# Designing an antibody Fv against Gadus barrier-to-autointegration factor-like protein

The target is barrier-to-autointegration factor-like protein from Gadus: MATTTKKHADLVSEPLGRKRSDALPGIGNVLGERLVTNGFEKASMVVGQYMVLGKDEVRFNRWLHDTSGANNKQQYDCHKAIKEWTDSYM

The starting Fv, numbered sequentially along each chain, is: VH: EVQLVQSGAEVKKPGSSVKVSCKASGGTFRKYAYSWVRQAPGQGLEWMGAILLILDITNYAQKFQGRVTITADESTSTAYMELSSLRSEDTAVYYCARSKEFGSTLDYWGQGTLVTVSS VL: NFMLTQPHSVSESPGKTVTISCTRSSGSIDDRHLQWYQQRPGSAPTTVIYEGNKRPSGVPDRFSGSIDSSSNSASLTISGLKTEDEADYYCQSIDTTPRRVIFGGGTKLTVL

This is the structural model for those sequences.
């Protein structure tokens, strides 16, 4: 299984609630601070951006890179978890 | 069948506030985005803001920032829009409308609520 | 943010074809969030085109939508024009940062 950090498992098993953006897989303290600076302090706001971008992996990854500086691995981990969450809860 | 039923028409004085309700039936209330759109007499559609409960997101148009509050009560499947510091130019029909996701088409519209602000 | 510019009014005879434009002022036009609404007097708007070129169930196929990337615009085309098509038409898109809905100014279609 090419997956799963504790962050991933914790995220996909429950509603987002008020989780911070650094609760997202691939998003640590540094990337989380950049997301906060750009108005995306909660994980739900990052998921909201994925939805607004049409659930498109390429567009989301580009936005995540441009907004947070996420590298390819961090983009993959974050997108995978968000996709799985939205597939389950939305 | 999806239906959005809004509260009745209101007449308000300048400086007061109005709170319009929008009760939804059909589907799971928290999974949809609920927008508020107003239309002054003879004018175009103007988006005010939206709420999406499942993501705990509320967004407002810049023009209304500081004067509009959009909330929802999941237990009653009701969205609310409150506009404060009313002026005569706030006279309009106020619509609630539902979309599957933020930015997708507004599939279902309420009947509209006329708010008249007269000095 | 950006504006969506529509002609203020258009008119055409029954049976003919009319096209209503919607030009985005900045940023690229995106079909995923491009809708067209029809509004008759005294009624709430209804969707006639979504996602640039798709029709909801119940909308006749004489309504069509298209995107022209080179002019950064969308078009609503109504062929076989009927008097019942006389209405106001609005295009709508979104801004993604921050998340906001933007309506065009609206076009009054008169069917002579």
């Amino acid at each position: 299984m090419a997956t799963t950090t504790k962050k991933h498992a914790d995220l996909v098993s429950e509603p987002l609630g008020r989780k911070r953006s650094d609760a997202l897989p691939g998003i640590g303290n540094v990337l989380g601070e950049r997301l906060v600076t750009n108005g995306f302090e909660k994980a739900s706001m990052v998921v909201g951006q994925y939805m607004v971008l049409g659930k498109d992996e390429v567009r989301f990854n580009r936005w995540l890179h441009d907004t947070s500086g996420a590298n390819n691995k961090q983009q993959y981990d974050c997108h995978k978890a968000i996709k799985e969450w939205t597939d389950s809860y939305m | 069948e999806v239906q959005l039923v809004q509260s009745g028409a209101e007449v308000k004085k300048p400086g007061s506030s109005v709170k319009v309700s929008c009760k939804a039936s059909g589907g799971t209330f928290r999974k949809y985005a609920y927008s508020w759109v107003r239309q002054a007499p003879g004018q175009g559609l103007e988006w005010m803001g939206a709420i999406l409960l499942i993501l705990d997101i509320t967004n407002y148009a810049q023009k209304f920032q500081g004067r509009v509050t959009i909330t929802a009560d999941e237990s009653t499947s009701t969205a609310y829009m409150e506009l404060s510091s009313l002026r005569s130019e706030d006279t309009a029909v106020y619509y609630c409308a539902r979309s599957k996701e933020f930015g997708s088409t507004l599939d279902y519209w309420g009947q509209g609520t006329l708010v008249t602000v007269s000095s | 943010n950006f504006m969506l510019t529509q002609p203020h009014s258009v008119s055409e005879s029954p049976g003919k074809t009319v096209t209503i434009s919607c030009t985005r002022s900045s940023g690229s036009i995106d079909d995923r969030h491009l809708q067209w609404y029809q509004q008759r007097p005294g009624s709430a708007p209804t969707t006639v085109i979504y996602e640039g070129n798709k029709r909801p169930s119940g909308v006749p196929d004489r309504f069509s939508g298209s995107i022209d990337s080179s002019s950064n615009s969308a078009s609503l085309t109504i062929s076989g024009l009927k008097t019942e098509d006389e209405a106001d038409y609005y295009c709508q898109s979104i801004d993604t940062t921050p998340r906001r809905v933007i309506f065009g100014g609206g076009t009054k279609l008169t069917v002579l």

All structures and outcomes here come from computation, and none has been measured.

## Heavy-chain F to L at position 102

Q: Heavy-chain F102, in CDR-H3, rests against target V52. What happens when it becomes leucine?

A: The edit is predicted to impair binding severely and is dropped. No reliable pose emerges. In this sequence context, the loop may depend on the larger ring for support.

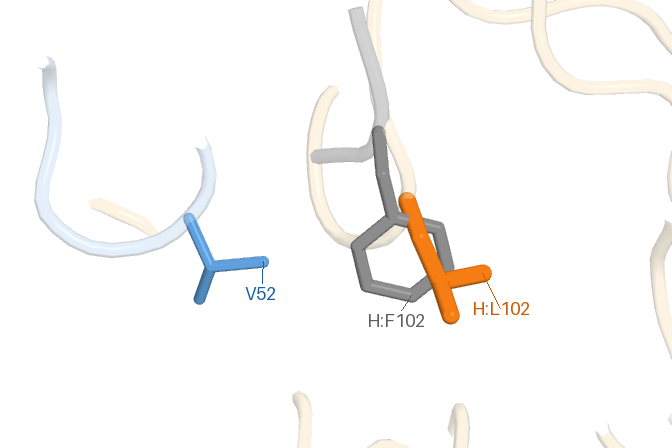
Heavy-chain F to L at position 102 beside target V52, with the old side chain gray, the new one orange and the target blue. In every panel, a dashed line is a polar contact in that particular model; the text follows the consensus of the predictions, so the two can differ.

## Light-chain H to N at position 33 and R to W at position 99

Q: Light-chain H33 (CDR-L1) and R99 (CDR-L3) both touch target V52. H33 hydrogen-bonds to its backbone, and R99 to target Q49 and the M45 backbone. How do asparagine and tryptophan compare?

A: This mutant scores above the parent sequence and replaces it. N33 only grazes target V52 and R59, while W99 lies against V52. Nonpolar cover may suit that valine, though neither edit can be credited alone.

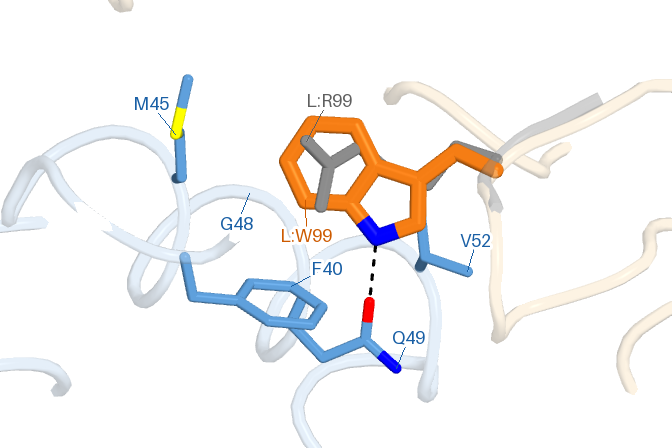
Light-chain R to W at position 99, near target M45, Q49 and V52.

## Heavy-chain E to D at position 101

Q: Heavy-chain E101, in CDR-H3, forms a salt bridge with target K55. Does a shorter acid matter?

A: Predicted binding hardly changes, so the parent sequence stays. D101 keeps the bridge and touches target M51, suggesting that either length reaches the lysine.

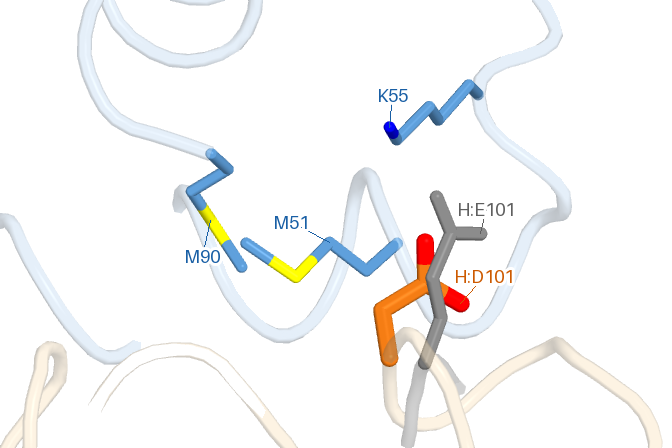
Heavy-chain E to D at position 101, near target M51 and K55.

## Light-chain T to I at position 97

Q: Light-chain T97, in CDR-L3, brushes target Q49 and W63. What does isoleucine do here?

A: It is predicted to be tolerated, without gain, and is not kept. I97 merely skims W63, so the position probably contributes little.

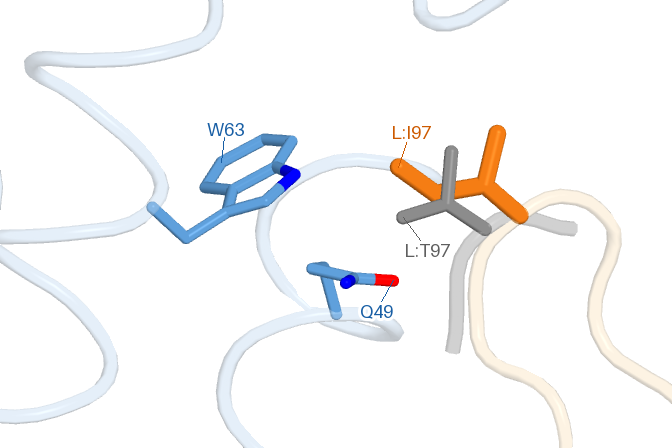
Light-chain T to I at position 97, near target Q49 and W63.

## Heavy-chain L to N at position 55 and light-chain T to V at position 97

Q: Heavy-chain L55, in CDR-H2, nestles among target S44, V47, M51 and W85, its backbone hydrogen-bonded to S44. Light-chain T97 grazes target Q49 and W63. What if they become asparagine and valine?

A: The pair is predicted to be highly damaging and is discarded. The binder cannot be placed reliably. A polar amide in a hydrophobic patch is the likelier cause, although the edits are not separated.

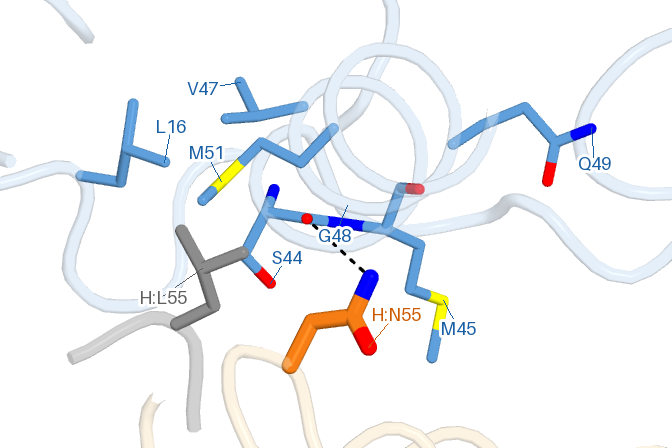
Heavy-chain L to N at position 55, near target S44, V47 and M51.

## Heavy-chain L to F at position 55

Q: Suppose heavy-chain L55 becomes phenylalanine instead. How does that suit its site among target S44, V47, M51 and W85?

A: The mutant scores far below the parent sequence, so leucine stays. With no dependable pose, we can only infer that shape matters as well as hydrophobicity, and that the rigid ring fits poorly.

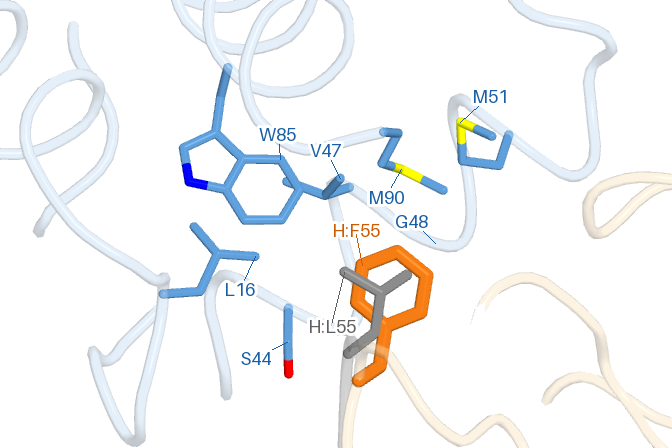
Heavy-chain L to F at position 55, near target V47, M51 and W85.

## Heavy-chain I to V at position 54 and E to W at position 101

Q: Heavy-chain I54, in CDR-H2, touches target M90, and heavy-chain E101 pairs with target K55. What follows from valine and tryptophan?

A: The mutant scores about level with the parent sequence and is set aside. V54 still meets target M90, while W101 trades the salt bridge for packing against target M51 and V52. Heavy-chain L55 gains contact with M90, and heavy-chain F102 loses V52. These changes may cancel.

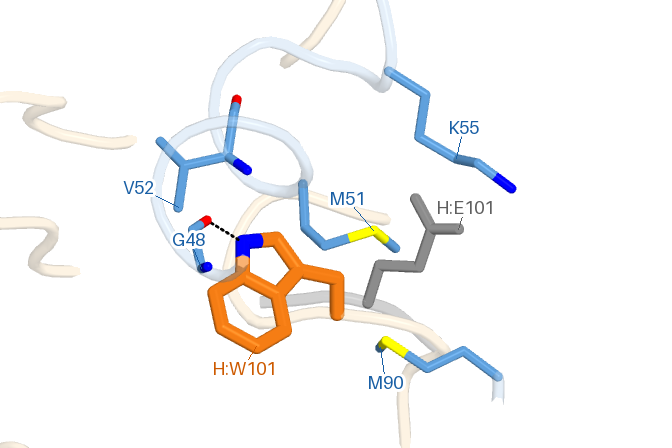
Heavy-chain E to W at position 101, near target M51, V52 and K55.

## Light-chain T to V at position 96

Q: Light-chain T96, in CDR-L3, sits against target V52 and L53, and its backbone hydrogen-bonds to target Q49. What comes of switching to valine?

A: The edit is predicted to improve binding and is carried forward. The contacts stay the same. Valine swaps a hydroxyl for a methyl at nearly equal size, which probably suits the two nonpolar neighbors.

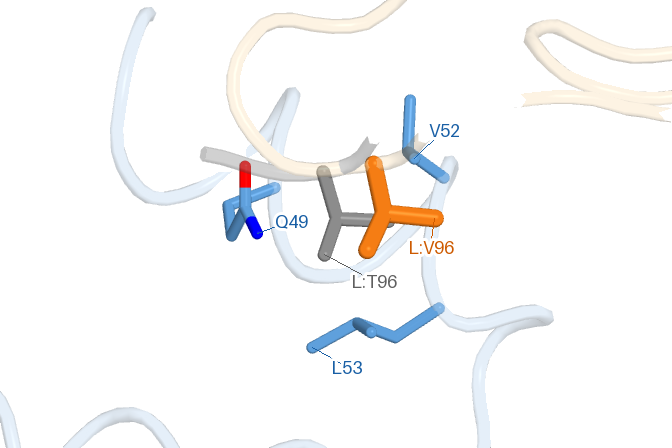
Light-chain T to V at position 96, near target Q49, V52 and L53.

## Light-chain R to V at position 32

Q: Light-chain R32, in CDR-L1, makes a salt bridge with target D56 and lies against the positively charged target R59. How does valine fare?

A: It is predicted to be advantageous and joins the parent sequence. The V32 backbone hydrogen-bonds to R59, and relief of charge repulsion plausibly outweighs the lost bridge.

Other contacts shift too. Light-chain D30 loses its salt bridge to R59, and heavy-chain F102 leaves target G48 and M51. Heavy-chain L55 and E101 gain packing against M51, and E101 also against target K55.

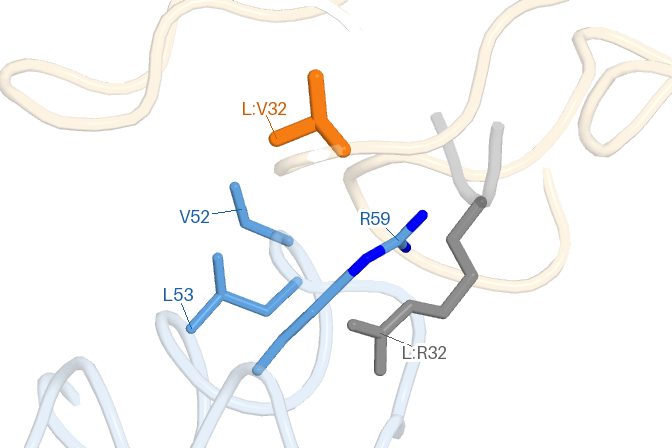
Light-chain R to V at position 32, near target V52, L53 and R59, with the old binder overlaid on the new pose.

## Light-chain N to E at position 33

Q: Light-chain N33 now hydrogen-bonds to target R59. What would you expect of glutamate?

A: Predicted binding falls sharply, and N33 stays. E33 forms no salt bridge with R59 and only brushes target G54. Heavy-chain K31 loses target M90, and heavy-chain L55 loses target M51. The contacts do not fully explain so large a drop, but a nearby opposite charge evidently does not guarantee pairing.

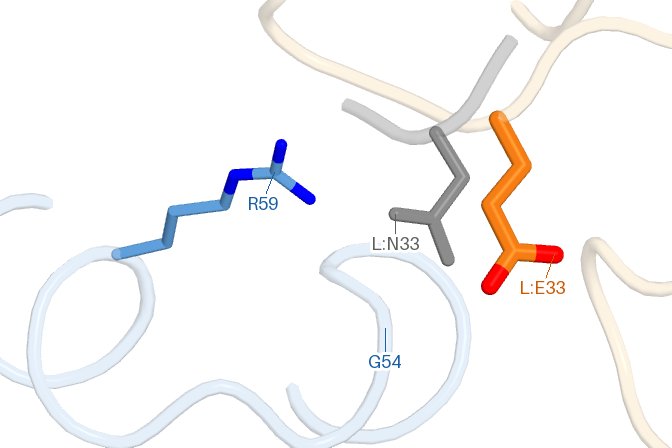
Light-chain N to E at position 33, near target G54 and R59.

## Heavy-chain L to F at position 52 and F to L at position 102

Q: Heavy-chain L52, in CDR-H2, touches target M51, and heavy-chain F102 touches target V52. What if they exchange residue types?

A: The exchange is predicted to improve binding, and both edits are kept. F52 spans target M51 and M90, while L102 meets target G48 and V52. Light-chain V96 regains a backbone hydrogen bond to target Q49. Heavy-chain K31, light-chain I94 and light-chain W99 lose target M90, V52 and M45, respectively.

L102 alone is predicted to be highly damaging in the starting sequence. The new ring at 52 may compensate, but so might the intervening light-chain edits.

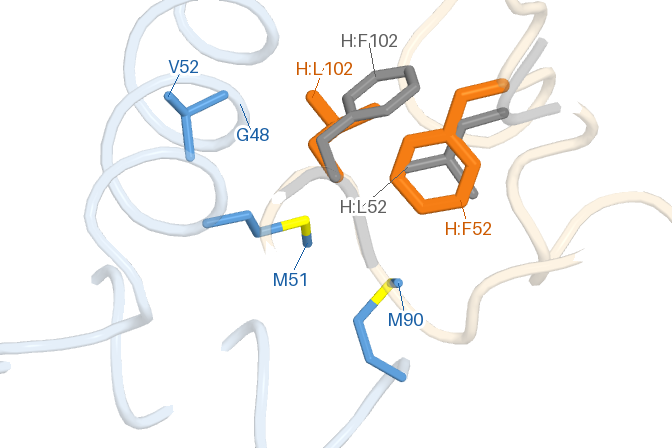
Heavy-chain L to F at position 52 and F to L at position 102, near target G48, M51, V52 and M90.

## Heavy-chain E to D at position 101 and light-chain V to K at position 101

Q: Heavy-chain E101 touches target M51 and pairs with target K55. Light-chain V101, in CDR-L3, has no consistent target contact. What do aspartate and lysine bring?

A: Together they score above the parent sequence and are adopted. D101 retains both partners, K101 has no stable one, and light-chain V96 loses its hydrogen bond to target Q49. These contacts do not explain the gain. Aspartate alone makes little difference in an earlier background, which hints at the lysine without isolating it.

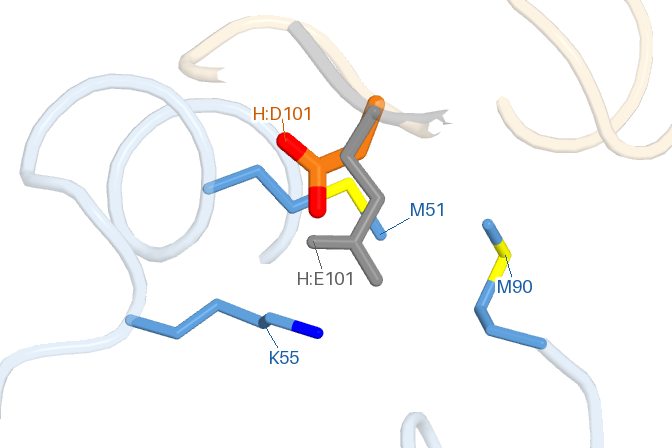
Heavy-chain E to D at position 101, near target M51, K55 and M90.

## Light-chain N to Y at position 33

Q: Light-chain N33 still hydrogen-bonds to target R59. How does tyrosine compare?

A: The edit is predicted to be tolerated, but no better, so it is left out. Y33 leans on target G54 and R59. Light-chain D31 loses its salt bridge to target R62, and light-chain V32 its hydrogen bond to R59. Added packing may offset the lost polar contacts.

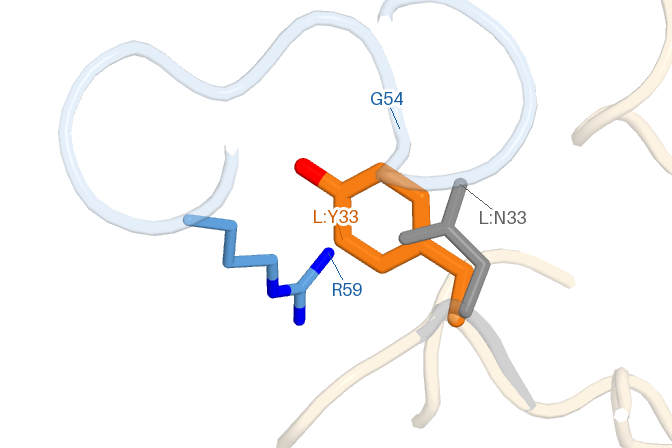
Light-chain N to Y at position 33, near target G54 and R59.

## Heavy-chain L to Q at position 55

Q: Heavy-chain L55 remains among target S44, V47, M51 and W85. What is the effect of a flexible glutamine?

A: It is predicted to impair binding greatly and is rejected. No trustworthy pose results. As with asparagine, an amide probably cannot stand in for leucine on this nonpolar surface.

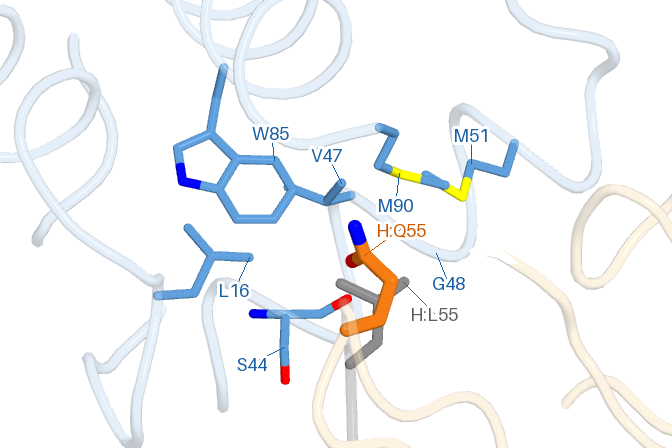
Heavy-chain L to Q at position 55, near target V47, M51 and W85.

## Light-chain D to I at position 31

Q: Light-chain D31, in CDR-L1, pairs with target R62, and its backbone hydrogen-bonds to target R59. What happens with isoleucine?

A: The mutant scores much like the parent sequence, which is retained. I31 keeps the backbone bond without the salt bridge, so that bridge appears dispensable.

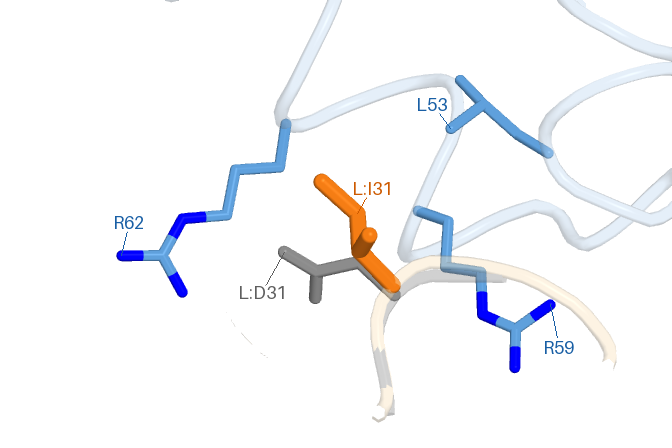
Light-chain D to I at position 31, near target R59 and R62.

## What this target wants from a binder

The best design scores far above the start and has a confidently predicted interface: VH: EVQLVQSGAEVKKPGSSVKVSCKASGGTFRKYAYSWVRQAPGQGLEWMGAIFLILDITNYAQKFQGRVTITADESTSTAYMELSSLRSEDTAVYYCARSKDLGSTLDYWGQGTLVTVSS VL: NFMLTQPHSVSESPGKTVTISCTRSSGSIDDVNLQWYQQRPGSAPTTVIYEGNKRPSGVPDRFSGSIDSSSNSASLTISGLKTEDEADYYCQSIDVTPWRKIFGGGTKLTVL

It carries heavy-chain F52, D101 and L102, and light-chain V32, N33, V96, W99 and K101.

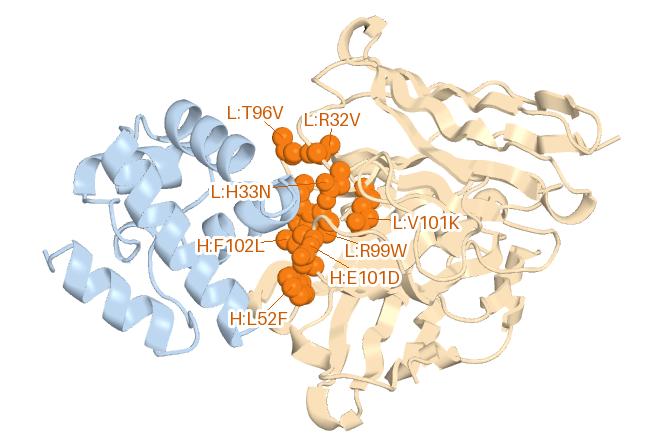
The final complex, with the target pale blue, the binder pale orange and side chains that differ from the start as orange spheres.

The predictions favor well-fitted nonpolar cover for the largely helical patch of target V47, G48, M51, V52, W85 and M90. Heavy-chain position 55 prefers leucine over every alternative tried. Heavy-chain F52, I54 and L102 and light-chain V96 and W99 extend that cover, though among these only the gain from V96 is isolated.

Around the patch, the favored design pairs heavy-chain D56 with target K42 and heavy-chain D101 with target K55, while heavy-chain G103 bonds backbone to backbone with target M51. Target R59 takes hydrogen bonds from light-chain N33 and the backbone of light-chain positions 30 to 32, with a small, uncharged side chain favored at 32.

The predictions argue against amides or phenylalanine at heavy-chain 55, arginine at light-chain 32 and glutamate at light-chain 33. They support leucine at heavy-chain 102 only in the company of other edits.